Side-chain changes in a minibinder for an EF-hand protein

The starting design was a helical minibinder of 93 residues, for which the calculation found no reliable way of sitting on its target, an EF-hand domain-containing protein from Boreoeutheria. All structures and binding outcomes here came from prediction, and none from experiment.

Target sequence: MDHSNIVSMFEMMDTSNKGTISFVQYREGLKTLGLLNEDEVLKDDGHAITLEKFRAEVCIRPASPQAFARKF

Starting binder sequence: GRYRRVIRAVDRIIRQARRARISASDRRAVIRLGRRIKRQARRVMRAGSEARREKKLIQLKFLISMLALRLWVLGAAPSPDKILDRFARILNN

Structure prediction before any mutation:
Amino acid sequence: MDHSNIVSMFEMMDTSNKGTISFVQYREGLKTLGLLNEDEVLKDDGHAITLEKFRAEVCIRPASPQAFARKF
Amino acid sequence: GRYRRVIRAVDRIIRQARRARISASDRRAVIRLGRRIKRQARRVMRAGSEARREKKLIQLKFLISMLALRLWVLGAAPSPDKILDRFARILNN
């Protein structure tokens, strides 16, 4: 995943330009990118999700072309 | 064909955004993204090789995913999946 695309997706969810997104937005963003398995449960530590955390998670997770393919 | 149906589906979304009770900046963002998707769909239609078409299709799917997330955050859909399923049906048929 291109770094600029990751930043664009974060910004698309961060409509108030707070620099953070909610846990729900984070989960749906990973799911939409095909980086969250159907049975996977993310732990919500109560902290808002920064761009740095979102980018780090996107970069370390294995891309799932099948998740895109199954949708598309 | 299918890419023209993507364009028509995006045009419907743009029309809805013009009427929606959302901020002017949110409306402009949805319309701009919609226009990007239409341009990318046309690039897929014009691709001169299978390899070039595949690269352009990957980018088209990414842009549609961004639109789905934006519409969900704005309250226009109950989940990004609702939007993605609509476009998936078009692109897979």
């Amino acid at each position: 995943m291109d770094h600029s695309n990751i930043v664009s997706m974060f910004e698309m969810m961060d409509t108030s330009n707070k620099g953070t997104i909610s846990f729900v937005q984070y989960r749906e963003g990973l799911k939409t990118l095909g980086l969250l398995n159907e049975d996977e449960v993310l732990k919500d530590d109560g902290h808002a999700i920064t761009l740095e955390k979102f980018r780090a998670e996107v970069c370390i997770r294995p891309a799932s072309p099948q998740a895109f393919a199954r949708k598309f | 064909g299918r890419y023209r149906r993507v364009i028509r589906a995006v045009d419907r979304i743009i029309r809805q955004a013009r009427r929606a009770r959302i901020s002017a900046s949110d409306r402009r963002a949805v319309i701009r993204l919609g226009r990007r998707i239409k341009r990318q769909a046309r690039r897929v239609m014009r691709a001169g090789s299978e390899a070039r078409r595949e690269k352009k299709l990957i980018q088209l799917k990414f842009l549609i995913s961004m639109l789905a997330l934006r519409l969900w955050v704005l309250g226009a859909a109950p989940s990004p999946d609702k939007i993605l399923d609509r476009f998936a049906r078009i692109l897979n048929n």

Each design changed one binder residue in the reference, meaning the best design up to that point.

Design 1. Leu84 to Ala shortened a side chain in the binder's fourth helix, where no contacts could yet be assigned. The change was predicted to be neutral. The binder's placement remained uncertain, and the starting design stayed the reference.

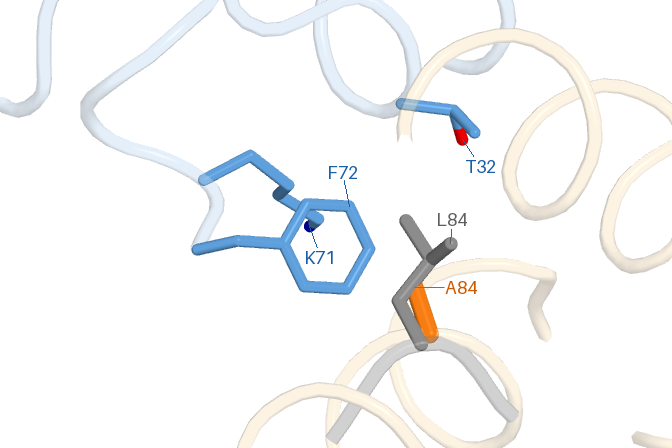
Leu84 to Ala with target Thr32, Lys71 and Phe72, showing the old side chain in gray, the new one in orange and target residues in blue. In every panel, a dashed line is a polar contact in that particular model; the text follows the consensus of the predictions, so the two can differ.

Design 2. Ala29 to Val enlarged a second-helix residue, likewise without assignable contacts. The calculation strongly favored this design, which became the reference. The binder now had a defined position, with Val29 against target Met12. The two extra methyl groups probably supplied a nonpolar contact that alanine was too short to make.

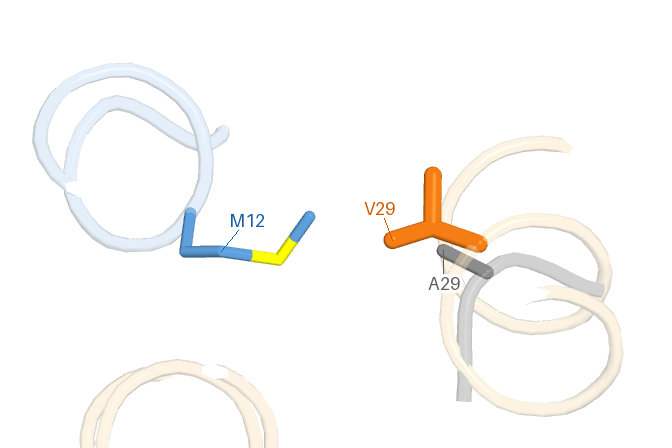
Ala29 to Val with target Met12.

Design 3. Leu91 to Met altered a fourth-helix residue that rested on target Phe72. Predicted affinity was essentially unchanged, and leucine was kept. Methionine met the same ring, which apparently accepted either nonpolar partner.

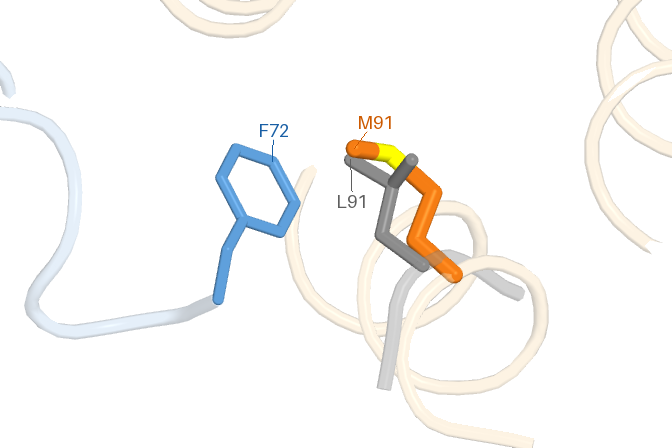
Leu91 to Met with target Phe72.

Design 4. Ala88 to Ile added bulk one turn earlier, where alanine touched target Lys71 and Phe72. The calculation showed no preference, so alanine stayed. Isoleucine contacted only Phe72, its larger surface finding no new partner.

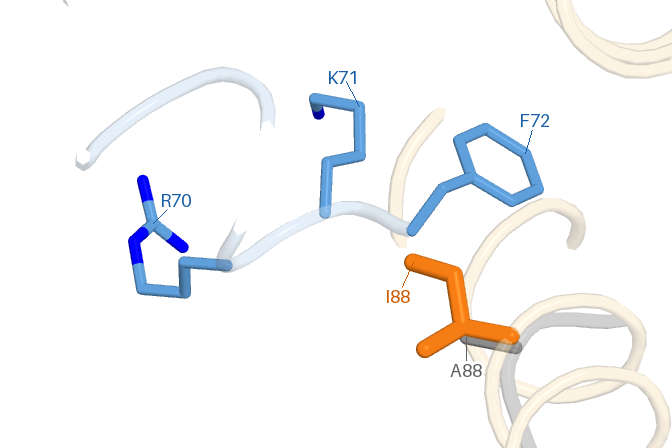
Ala88 to Ile with target Arg70, Lys71 and Phe72.

Design 5. Leu84 to Ile moved the branch point of a side chain that now lay against target Phe72. This was predicted to be neutral and was not retained. Isoleucine held the contact while binder Leu91 lost its own with that ring, suggesting some latitude in how this helix covered it.

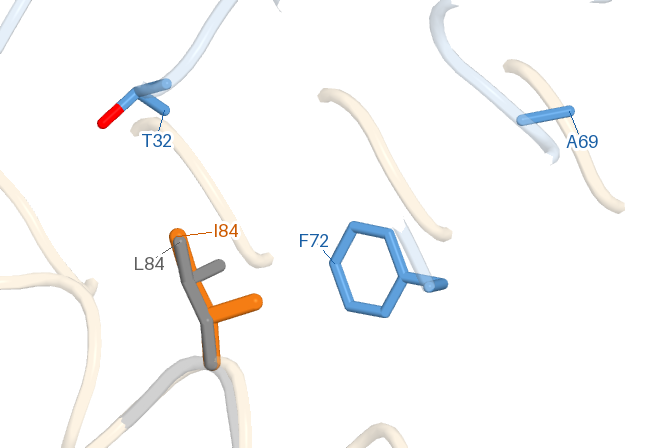
Leu84 to Ile with target Thr32, Ala69 and Phe72.

Design 6. Asp81 to Tyr replaced a fourth-helix carboxylate lying near the like charge of target Glu28. The change was expected to reduce affinity greatly and was discarded. Tyrosine packed against target Lys31 and hydrogen-bonded to the backbone of Lys31 and Thr32, but binder Pro80 lost contact with Glu28. The ring may have displaced the start of the helix, or the lost charge may have suited the nearby lysine; the contacts alone did not settle the cause.

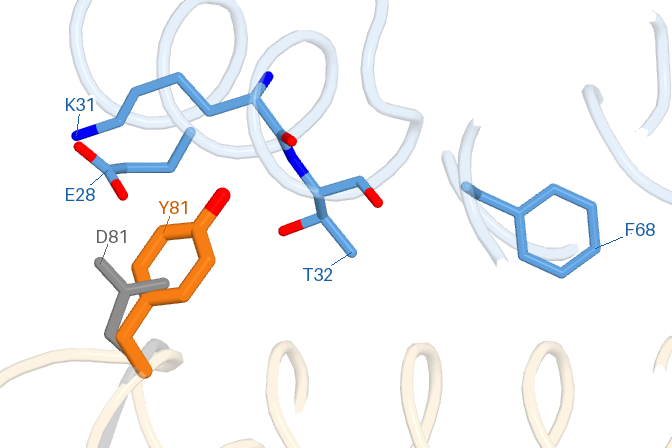
Asp81 to Tyr with target Glu28, Lys31, Thr32 and Phe68.

Design 7. Phe62 to Tyr added a hydroxyl to a third-helix ring that touched target Met1, Asn5, Met9 and Leu33. It was predicted to be beneficial, and this design became the reference. Tyrosine exchanged the Met1 contact for one with target Phe68, while binder Gln59 gained a hydrogen bond to Asn5 and binder Met66 packed against that same residue. The benefit may have come from a small resettling of the helix.

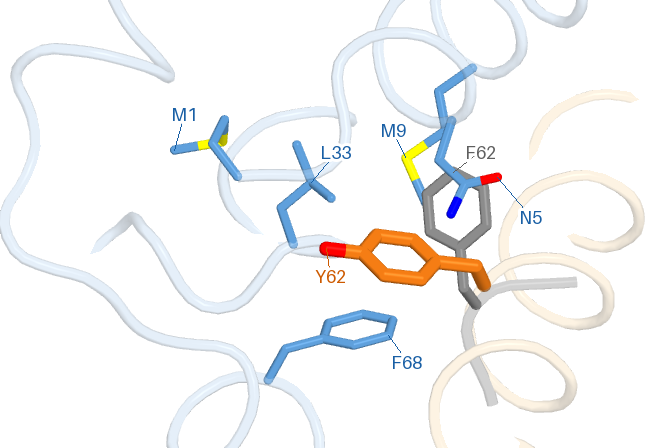
Phe62 to Tyr with target Met1, Asn5, Met9, Leu33 and Phe68.

Design 8. Ser25 to Arg put a long, charged side chain at a second-helix position with no persistent target contact. The calculation was indifferent, and serine remained. Arginine hydrogen-bonded to the backbone of target Thr15, in a loop, but such a bond may scarcely repay the cost of shedding water and immobilizing a flexible side chain.

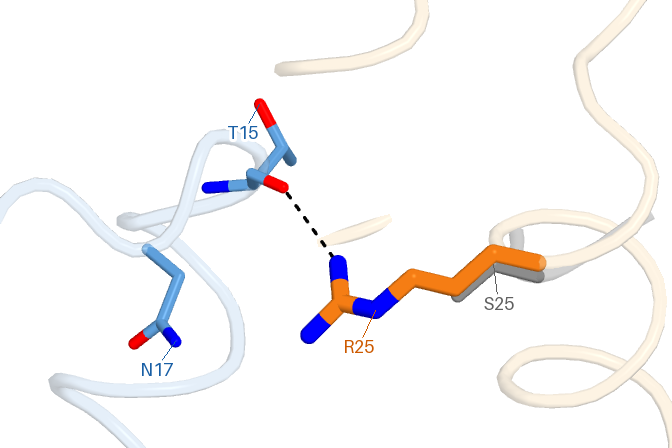
Ser25 to Arg with target Thr15 and Asn17.

Design 9. Val29 to Gly removed the side chain resting on target Met12. This was predicted to be severely deleterious, and valine was kept. The binder again lacked a reliable placement, as it had with alanine here. Both results suggested a need for nonpolar bulk against Met12, although glycine may also have weakened the helix.

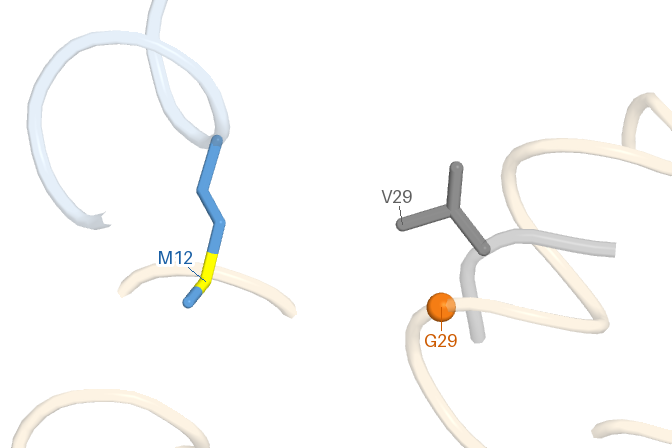
Val29 to Gly with target Met12.

Design 10. Lys61 to Leu replaced a third-helix residue that packed against target Phe68 and Phe72 and hydrogen-bonded to the backbone of Ala69 and Phe72. The change was expected to enhance affinity and was carried into the reference. Leucine gave up the hydrogen bonds and packed against all three residues. Elsewhere in the binder, Asn92 gained a hydrogen bond to the Phe72 backbone, Tyr62 reached target Met1, and Ile64 lost contact with Phe72. This aromatic patch probably suited a hydrocarbon better than a charged group, which is costly to take out of water.

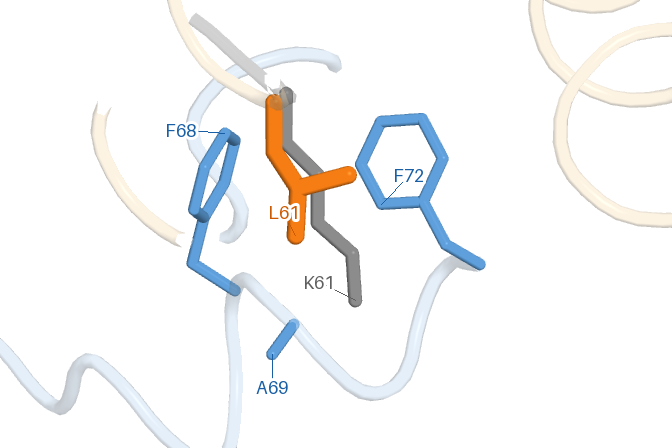
Lys61 to Leu with target Phe68, Ala69 and Phe72.

Design 11. Tyr62 to Leu removed the ring then touching target Met1, Asn5, Leu33 and Phe68. The predicted effect was neutral, leaving tyrosine in place. Leucine contacted only Met1 and Phe68, and binder Gln59 lost its hydrogen bond to Asn5. Neither the ring nor that bond appeared essential in this background.

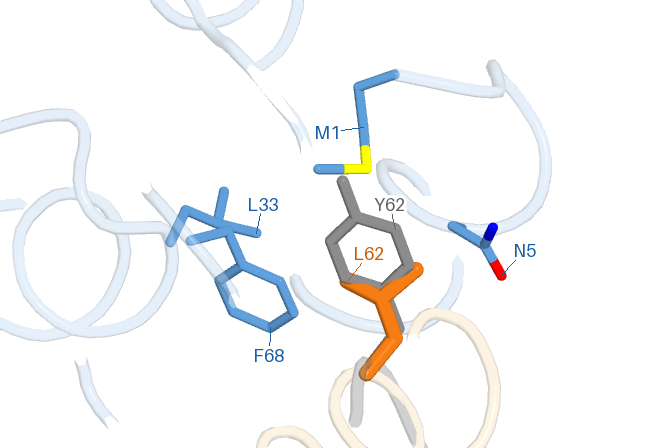
Tyr62 to Leu with target Met1, Asn5, Leu33 and Phe68.

Design 12. Tyr62 to Lys introduced a positive charge among those same target residues. The calculation strongly disfavored it, and the reference stood. Lysine touched only Phe68, and the bond from binder Gln59 to Asn5 was again lost. Because leucine had lost that bond without penalty, the likelier causes were poorer packing and a charge in largely nonpolar surroundings.

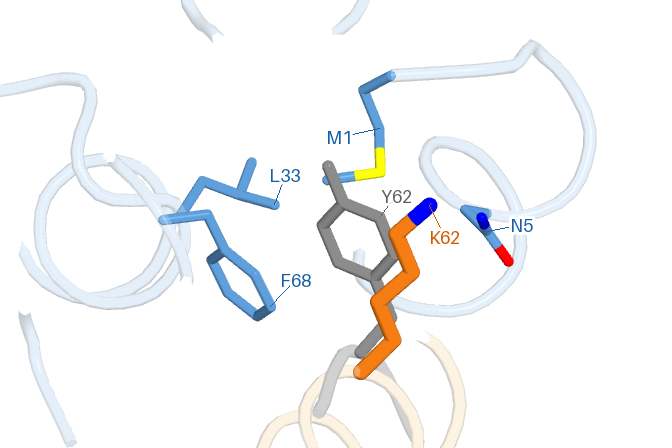
Tyr62 to Lys with target Met1, Asn5, Leu33 and Phe68.

Design 13. Asp26 to Asn removed the charge from a second-helix residue that only grazed target Thr15. No appreciable change in affinity was expected, and aspartate stayed. Asparagine made equally slight contact, consistent with a peripheral position.

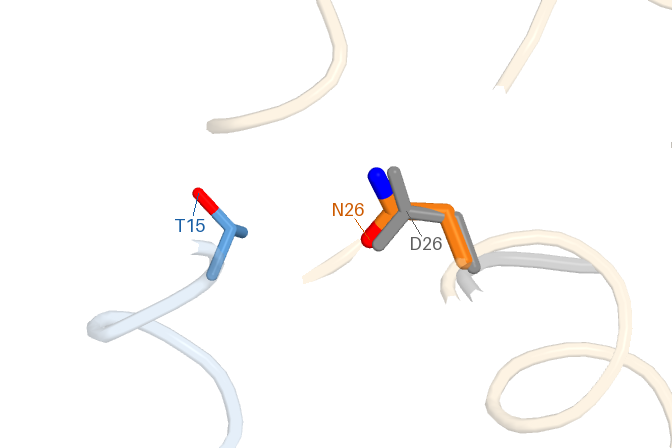
Asp26 to Asn with target Thr15.

Design 14. Arg70 to Ile replaced a third-helix residue that hydrogen-bonded to the backbone of target Glu11 and Met12 and packed against Met12 and Thr15. A large reduction in affinity was predicted, so arginine was retained. Isoleucine kept only the Met12 packing, though binder Leu69 gained contact with target Gly29. Arginine had probably served as an anchor, donating hydrogen bonds to carbonyls near the end of a target helix, which a hydrocarbon cannot do.

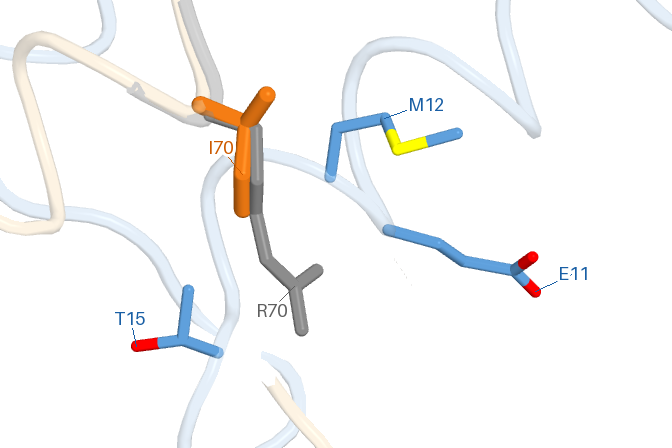
Arg70 to Ile with target Glu11, Met12 and Thr15.

Design 15. Leu69 to Met lengthened a third-helix side chain lying against target Met9, Met13 and Thr32. The change was neither favored nor disfavored by the calculation and was not adopted. Methionine kept those partners and reached Glu28 and Gly29, but its greater flexibility may have offset the added contact.

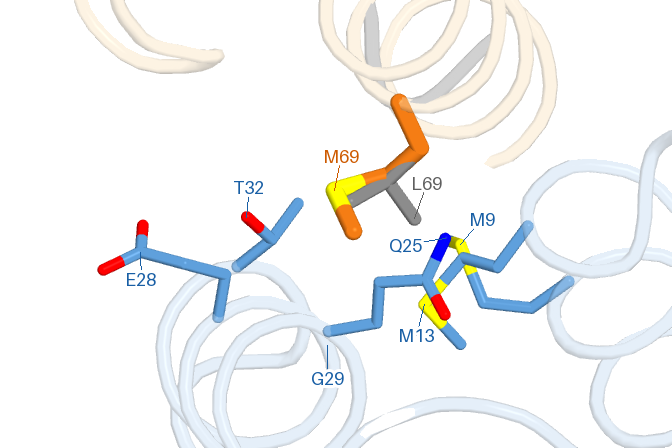
Leu69 to Met with target Met9, Met13, Gln25, Glu28, Gly29 and Thr32.

Design 16. Val73 to Gly deleted a third-helix side chain packed against target Met13 and Thr15. It was predicted to be neutral, and valine remained. Glycine only brushed Thr15, while binder Leu69 gained contacts with target Glu28 and Gly29, perhaps in compensation.

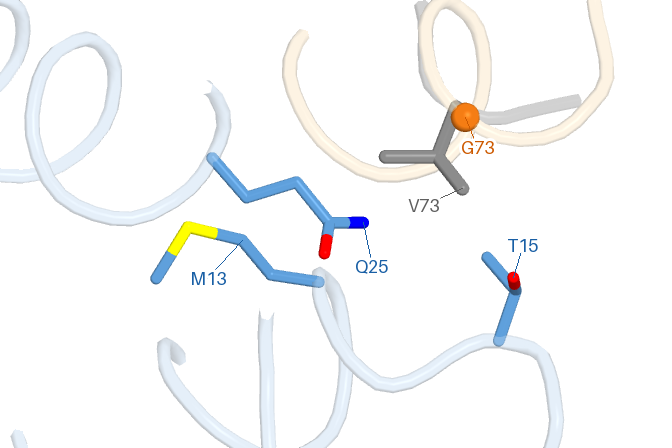
Val73 to Gly with target Met13, Thr15 and Gln25.

The best overall was design 10, combining Ala29 to Val, Phe62 to Tyr and Lys61 to Leu. It had a confidently modelled interface and was favored over the starting design by a wide margin.

Final binder sequence: GRYRRVIRAVDRIIRQARRARISASDRRVVIRLGRRIKRQARRVMRAGSEARREKKLIQLLYLISMLALRLWVLGAAPSPDKILDRFARILNN

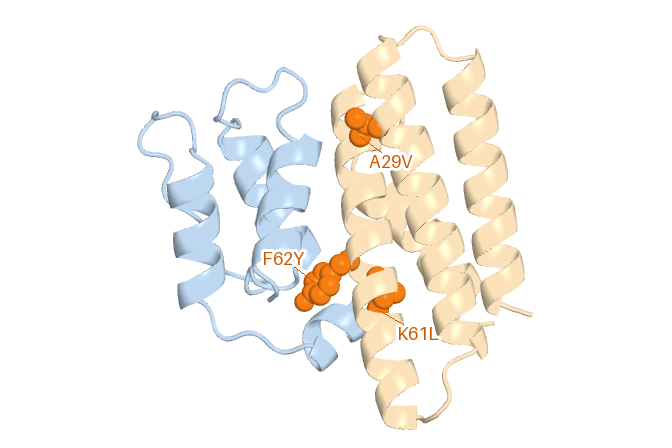
The final complex, with the target pale blue, the binder pale orange and the side chains that differ from the start as orange spheres.

For this target, the predictions favored nonpolar packing secured by a backbone anchor. The binder's third helix carried most of the interface, with leucine at position 61 against target Phe68, Ala69 and Phe72, tyrosine or leucine at 62, and leucine or methionine at 69 against target Met9 and Met13. Arginine at binder position 70 held the backbone of target Glu11 and Met12, and valine at 29 covered Met12 from the second helix. In the fourth helix, aspartate was preferred at 81, where it formed a salt bridge with target Lys31 in the final model.

The calculation argued against alanine or glycine at binder position 29, lysine at 61 or 62, isoleucine at 70 and tyrosine at 81. Positions 25, 26, 73, 84, 88 and 91 tolerated the changes tried, and extra contacts alone did not guarantee better predicted affinity.